# Refining a minibinder against a DUF4279 protein

An isoleucine on a loop of the target, the DUF4279 domain-containing protein from Paenibacillus, rests against the third helix of a 72-residue minibinder. Nearby, the target's strands present a mixture of lysines, polar groups and hydrophobic side chains.

Target sequence: MNLKGNCTISFIDSSLTMDEIHNILKITPTKIITKGQVISEAINKNADSNKWMYKEVLNEGEEPSEVITRLLNQLQKENIQRITQTCNDAVIGLYLNSEYGQMGFELSTENITILSELKIRLEVHILSLGKVD

Starting binder: SRDRRRFYRRLRRALRKAREAGDKELAQDLIDFANDLFEDGLDPDEADELLDKAIAKLPKVLRRRRRRRRRR

The two are predicted to dock like this:
Amino acid sequence: MNLKGNCTISFIDSSLTMDEIHNILKITPTKIITKGQVISEAINKNADSNKWMYKEVLNEGEEPSEVITRLLNQLQKENIQRITQTCNDAVIGLYLNSEYGQMGFELSTENITILSELKIRLEVHILSLGKVD
Amino acid sequence: SRDRRRFYRRLRRALRKAREAGDKELAQDLIDFANDLFEDGLDPDEADELLDKAIAKLPKVLRRRRRRRRRR
């Protein structure tokens, strides 16, 4: 199955400043959201939390378990653990899309073990166009 | 549930129309739009409201069906 999408890690309401997170991870975030920041004027939505976010796109032929592993290796497990201990929430968002109505993917036992040890939630967002082969 | 189902139904419809028209860029823009909304913390109701505004500004291929009513 050829899935498309991305994998995002978010550290939510950390007691660390964004500079402190940068000093630990040594990587530039893809997006920062500051509590109170305007998300959409059209619906009067302001951010409820501070978020530090980093995103990786699924490469051609890459499986969801592989992009999760790649993301975790880039940020390094030990550094992630230091940050998650300061957060109200830490989450990996797996955003998958496919032209087909039936989709499947696996999470490796290593992924499951590491996420549990780090206390990172996994959110999966699936968008299927419903095409049938 | 109710509002989540409506949002995804409408988003999928727009995506299918973009794909049927061969407009891969528009299809990808719609996917990115939806993902960004949920990354930013919107719930399905908020996303659905924004989808209305986004669809109204999309290429005529997505809006053309609304004016061809002539038949049925």

All structures here are predicted, and every verdict on binding is computed from them rather than measured. Each mutant is made from the best design so far and compared with it, and mutations always refer to the binder.

## Mutant 1

L11F/E46S changes a helix 1 leucine touching target L127 and a helix 3 glutamate that lies against target I43 and forms a salt bridge with K45. Predicted affinity is much lower, and no reliable pose emerges. Added bulk or the missing charge could be responsible.

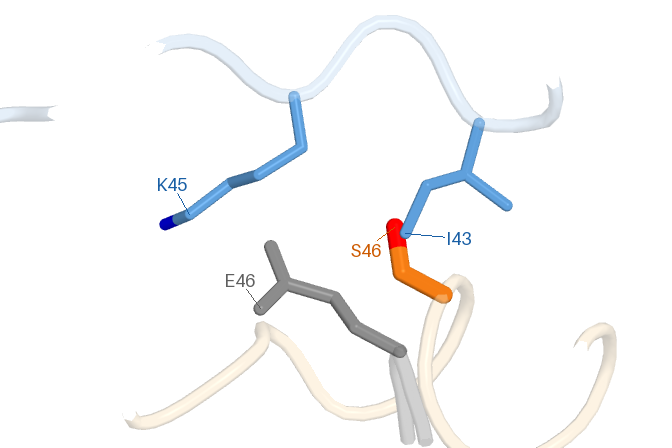
E46S is overlaid on the earlier pose near target I43 and K45, with the old side chain gray, the new one orange and target residues blue. Each close-up shows one of several predicted models, with close polar atoms joined by dashes; only those that persist from model to model count as bonds in the text.

## Mutant 2

I31M/F38N/E46D alters helix 2 contacts with target N97 and H125, and shortens the same glutamate. The mutant is predicted to bind worse. Its placement is uncertain, so contacts cannot explain why, but keeping the negative charge is not enough in this combination.

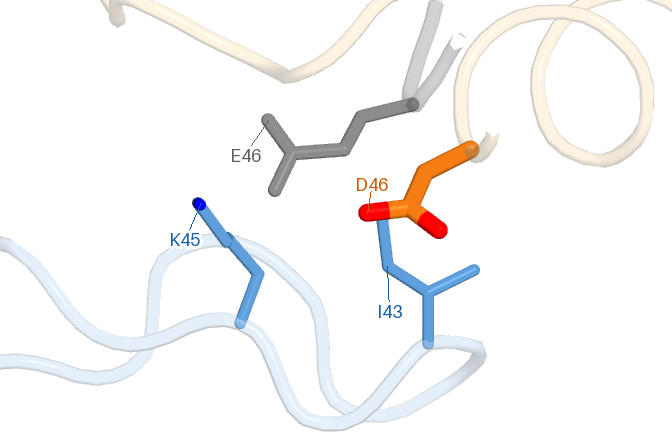
E46D is shown beside target I43 and K45.

## Mutant 3

E46M/E49K/L50G replaces the helix 3 residues gathered around target I43. This is predicted to weaken binding and leaves the pose unresolved. Glycine may loosen the helix, while the more positive surface may repel target K45.

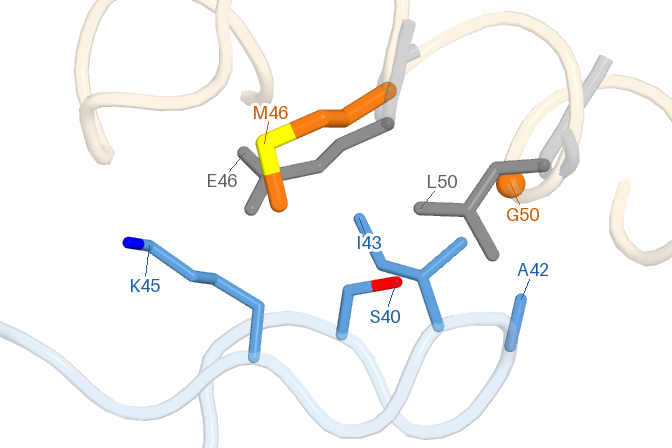
E46M and L50G appear with target S40, A42, I43 and K45.

## Mutant 4

In L11Y/N35I/G41Q, the original leucine touches target L127, the asparagine meets target Y95, and the loop glycine grazes target K45 and K51. A much weaker binder is expected, with no dependable pose. Larger side chains may crowd the interface, or the loop may need glycine's flexibility.

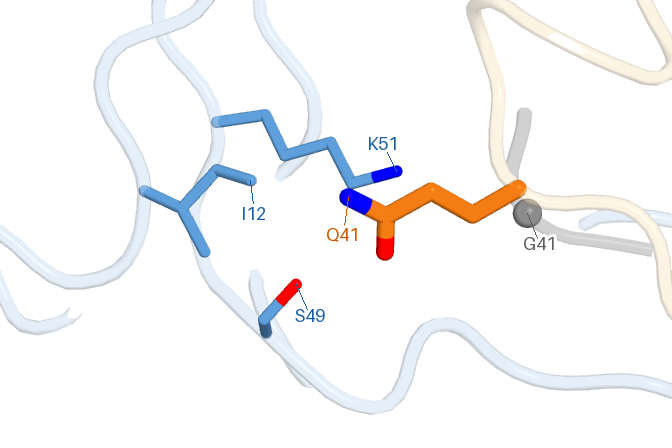
G41Q is overlaid on the earlier pose near target I12, S49 and K51.

## Mutant 5

D40N/L50M neutralizes a helix 2 aspartate paired with target K31 and replaces a leucine lying on target I43. Predicted affinity is lower. The new contacts are uncertain, though losing the salt bridge is a plausible cost.

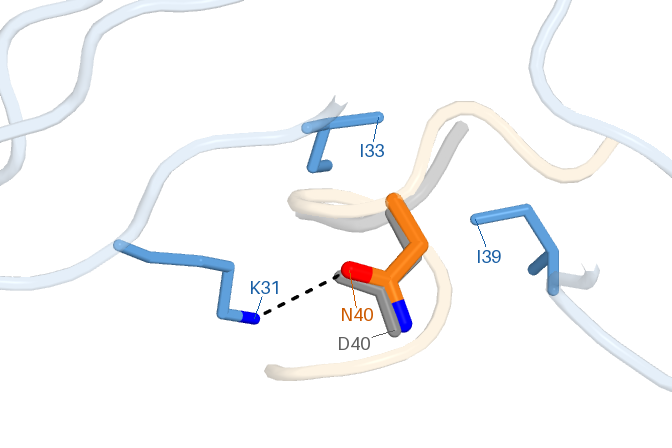
D40N is shown with target K31, I33 and I39.

## Mutant 6

L15A/N35Q trims a helix 1 leucine touching target L127 and L129, and lengthens the helix 2 asparagine beside target Y95. The pair is predicted to strengthen binding and is carried forward.

Binder A15 still touches target L129, while Q35 stays against target Y95 and adds a hydrogen bond to N6. Binder I31 now reaches target L127, and binder E39 pairs with target K31, although some contacts disappear, including that of binder F38 with target H125. Glutamine's reach and alanine's smaller size may both help, but neither is tested alone.

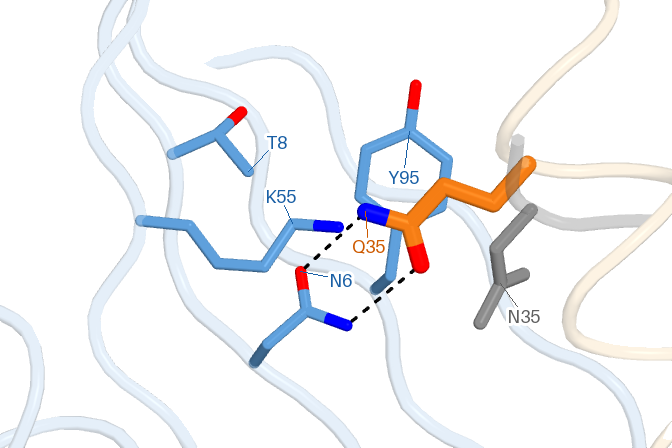
N35Q appears among target N6, T8, K55 and Y95.

## Mutant 7

K24Q/E39K changes two helix 2 residues: a lysine with no steady partner, and a glutamate that pairs with target K31 and K55 and touches M53. The mutant is predicted to bind much worse and cannot be placed reliably. A positive charge among those lysines is probably repelled.

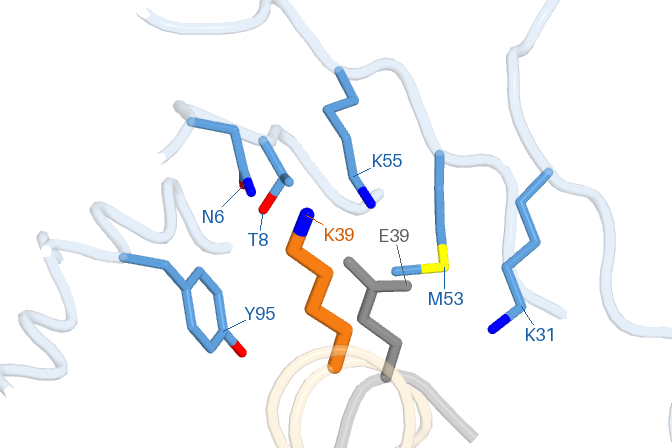
E39K is overlaid on the earlier pose near target K31, M53 and K55.

## Mutant 8

L42F enlarges a leucine in the loop between helices 2 and 3, currently touching target K45. Predicted affinity is higher, and the mutation is kept. The phenylalanine spreads across target I39, S40, I43 and K45. This single change earns the credit, probably because its broad ring covers nonpolar loop surface that leucine leaves exposed.

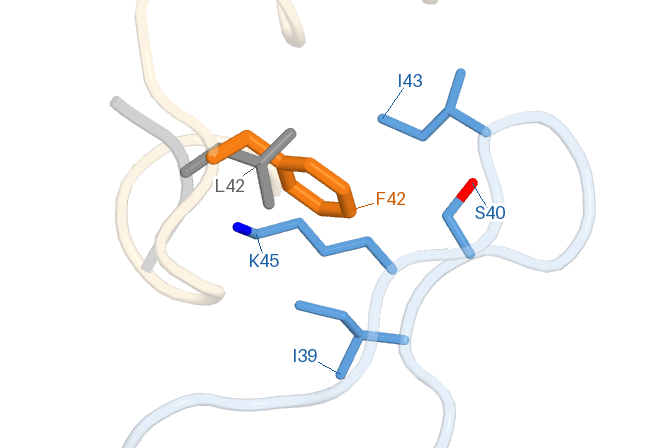
L42F is shown against target I39, S40, I43 and K45.

## Mutant 9

Q35T/K53F replaces the glutamine bonded to target N6 and a helix 3 lysine touching target A42. The result is expected to be a weaker binder. Threonine keeps target Y95 but loses the hydrogen bond, presumably for lack of reach, and phenylalanine finds no new partner. Binder D36 and E39 also lose their salt bridges to target K31.

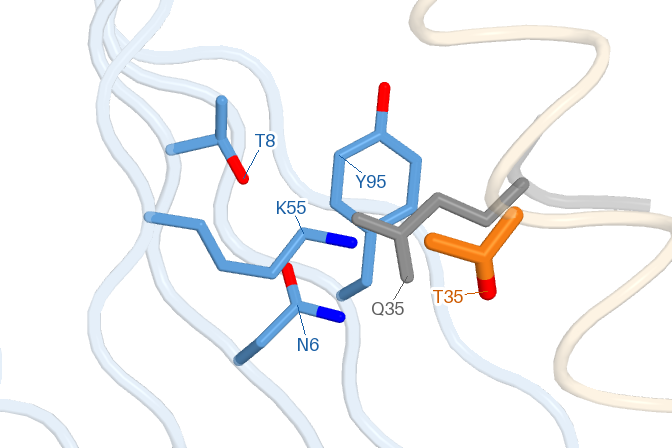
Q35T appears with target N6, T8, K55 and Y95.

## Mutant 10

R19F/R65Q removes a helix 1 arginine that pairs with target E99 but lies near the positive K4, plus a tail arginine without steady contacts. Predicted affinity is essentially unchanged, so neither mutation is kept. The ring rests on target E99, L129 and K131, where packing and reduced repulsion may offset the lost salt bridge.

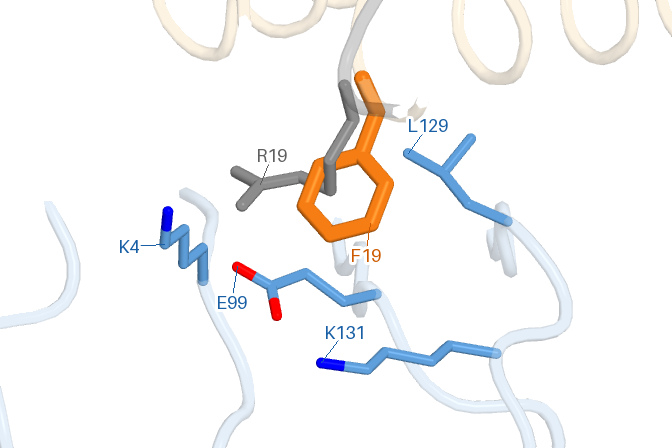
R19F is shown with target K4, E99, L129 and K131.

## Mutant 11

D36Y/G41F puts rings in place of a helix 2 aspartate paired with target K31 and the loop glycine near target K45 and K51. These mutations are predicted to weaken binding greatly. With no trustworthy pose, lost charge attraction and a strained loop remain only possibilities.

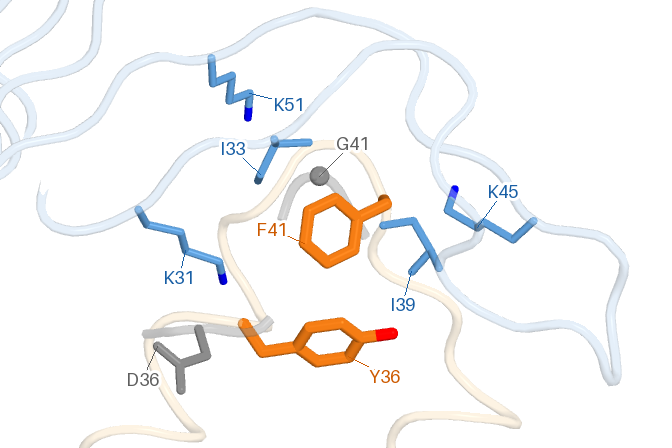
G41F and D36Y appear with target K31, I33, I39, K45 and K51.

## Mutant 12

R19S/E20D/R72Q changes the arginine near target E99 and K4, along with its neighbor and the last residue, both lacking steady contacts. The mutant is predicted to bind better and becomes the best design so far.

Serine only brushes the target, but binder D20 forms a salt bridge with target K131. Binder R16 also settles against that lysine, and binder K24 takes over the pairing with target E99. Removing the long arginine may allow these charges to match up better, though the individual contributions are unknown.

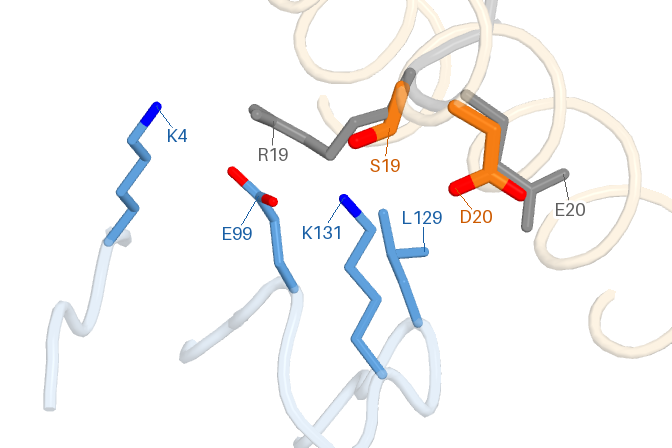
R19S and E20D are shown with target K4, E99, L129 and K131.

## Mutant 13

R12W replaces a helix 1 arginine that lies on target L127 and L129 and hydrogen bonds to the S128 backbone. Predicted binding stays about level, and arginine remains. Tryptophan preserves the hydrogen bond and the target L129 contact, suggesting that either side chain can supply a donor and a packing surface.

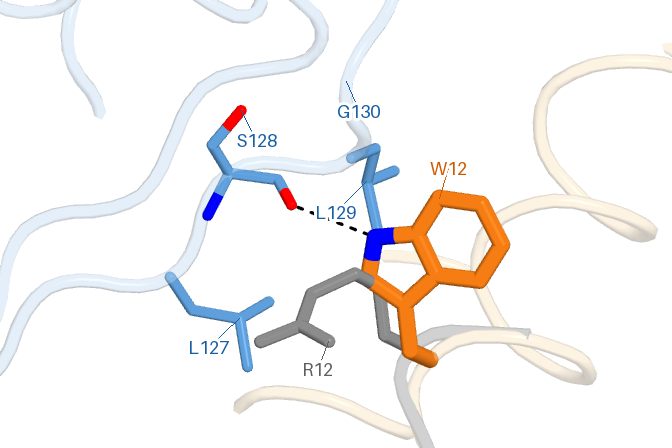
R12W appears beside target L127, S128, L129 and G130.

## Mutant 14

R12W/R13K/D40Y repeats that swap, changes a neighbor without steady contacts, and replaces the aspartate paired with target K31. Predicted affinity is lower. Tyrosine touches target K31, I33 and I39 but cannot form a salt bridge. Since R12W alone makes little difference, the lost charge is the likeliest cause.

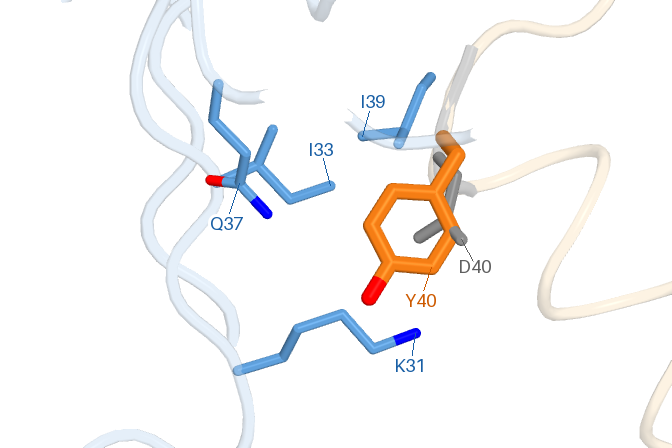
D40Y is shown with target K31, I33, Q37 and I39.

## Mutant 15

Q28N/D40E/F42L shortens a helix 2 glutamine grazing target K4 and N97, lengthens the same aspartate, and removes the ring covering the target loop. A weaker binder is expected. Glutamate keeps the bridge to target K31, but leucine retreats to target K45 alone. As this reverses mutant 8, reduced packing probably explains much of the decline.

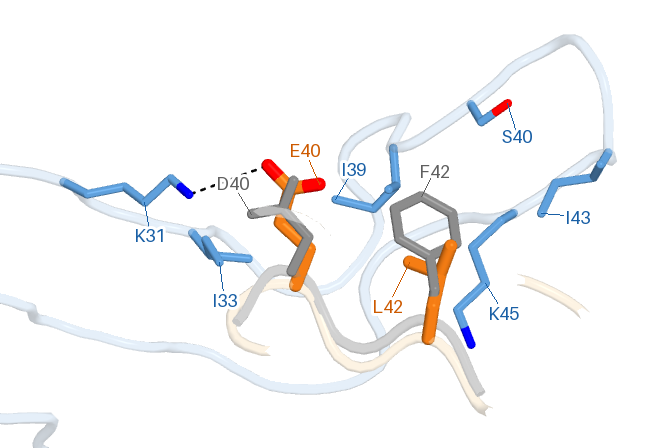
D40E and F42L appear with target K31, I33, I39, S40, I43 and K45.

## Mutant 16

I31S/F42R/L50V changes the isoleucine on target N97 and L127, the loop phenylalanine, and the leucine on target I43. The mutant is predicted to bind far worse. Serine hardly reaches its partners, arginine retains only target I39, and valine makes no steady contact. Losing hydrophobic packing in separate areas likely compounds the damage.

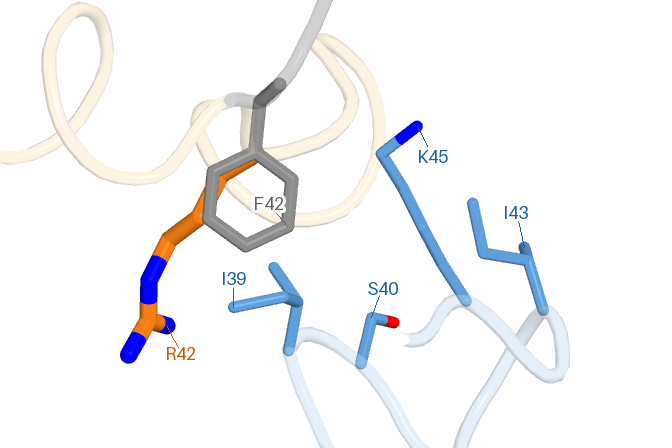
F42R is shown near target I39, S40, I43 and K45.

## Mutant 17

L11S/E46R shrinks a leucine that now only skims target L127 and reverses the charge paired with target K45. Predicted affinity is much lower. Neither new residue holds a contact, the binder shifts, and its Q35 leaves target N6 and Y95. Charge repulsion may contribute, as may poorer packing within the binder.

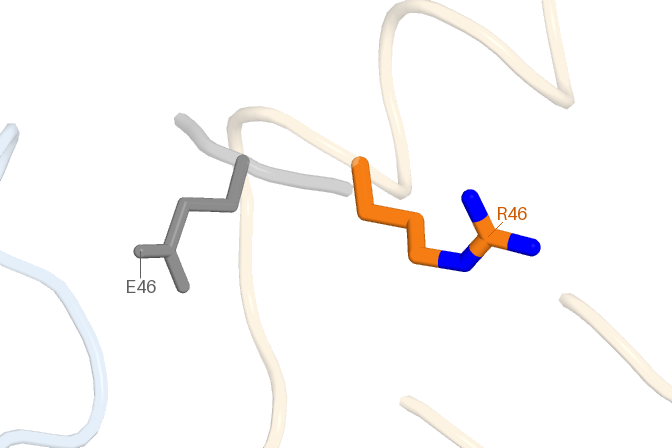
E46R is shown with the old binder overlaid on the new pose and no target residue close enough to draw.

## Mutant 18

Y8Q/R12T/E39D alters helix 1 residues touching target L127 and shortens the glutamate paired with target K31. The combination is predicted to weaken binding. Glutamine makes only glancing contact, threonine loses the bond to target S128, and aspartate trades its salt bridge for a hydrogen bond to target Y95. Insufficient reach may be the common problem.

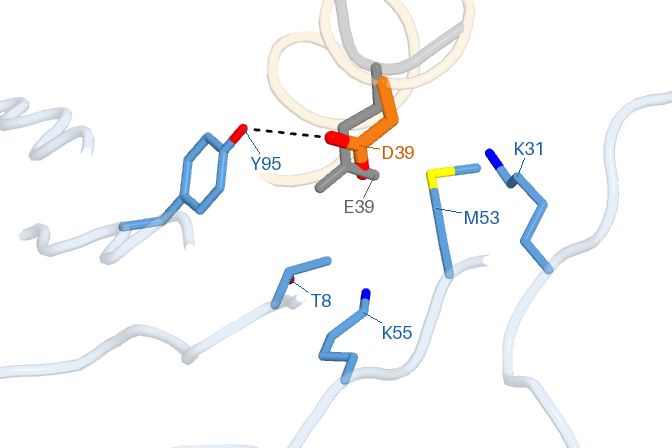
E39D appears with target T8, K31, M53, K55 and Y95.

## What this target wants

The best design overall is mutant 12, which carries L15A/R19S/E20D/N35Q/L42F/R72Q and is expected to be a much stronger binder than the starting design.

Final binder: SRDRRRFYRRLRRAARKASDAGDKELAQDLIDFAQDLFEDGFDPDEADELLDKAIAKLPKVLRRRRRRRRRQ

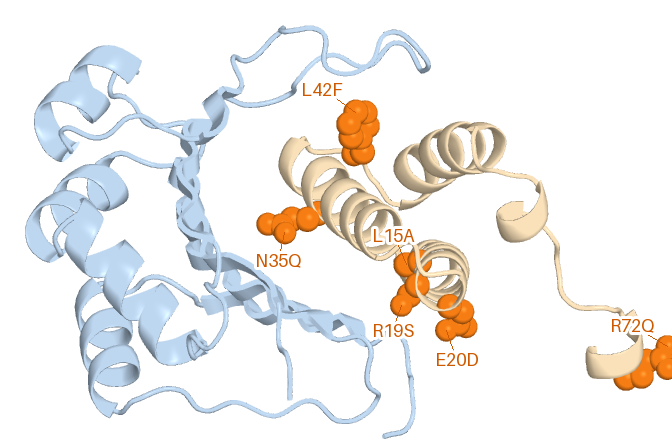
The final complex shows the target in pale blue and the binder in pale orange, with side chains that differ from the start as orange spheres.

The predictions favor covering two hydrophobic areas: the target loop around I43, using binder F42 and L50, and target L127 and L129, using binder Y8, A15 and I31. The aromatic ring at position 42 has the clearest support, since most other mutations come in groups.

Polar positions appear to need both suitable chemistry and reach. The models favor acidic binder residues at 36, 39 and 40 facing target K31, glutamate at 46 facing target K45, and aspartate at 20 facing target K131. They also favor glutamine at 35 to reach target N6, and a large hydrogen bond donor at 12 for the target S128 backbone. They argue against positive charges at binder positions 39 and 46, bulky replacements for G41, and smaller side chains at 31, 42 and 50.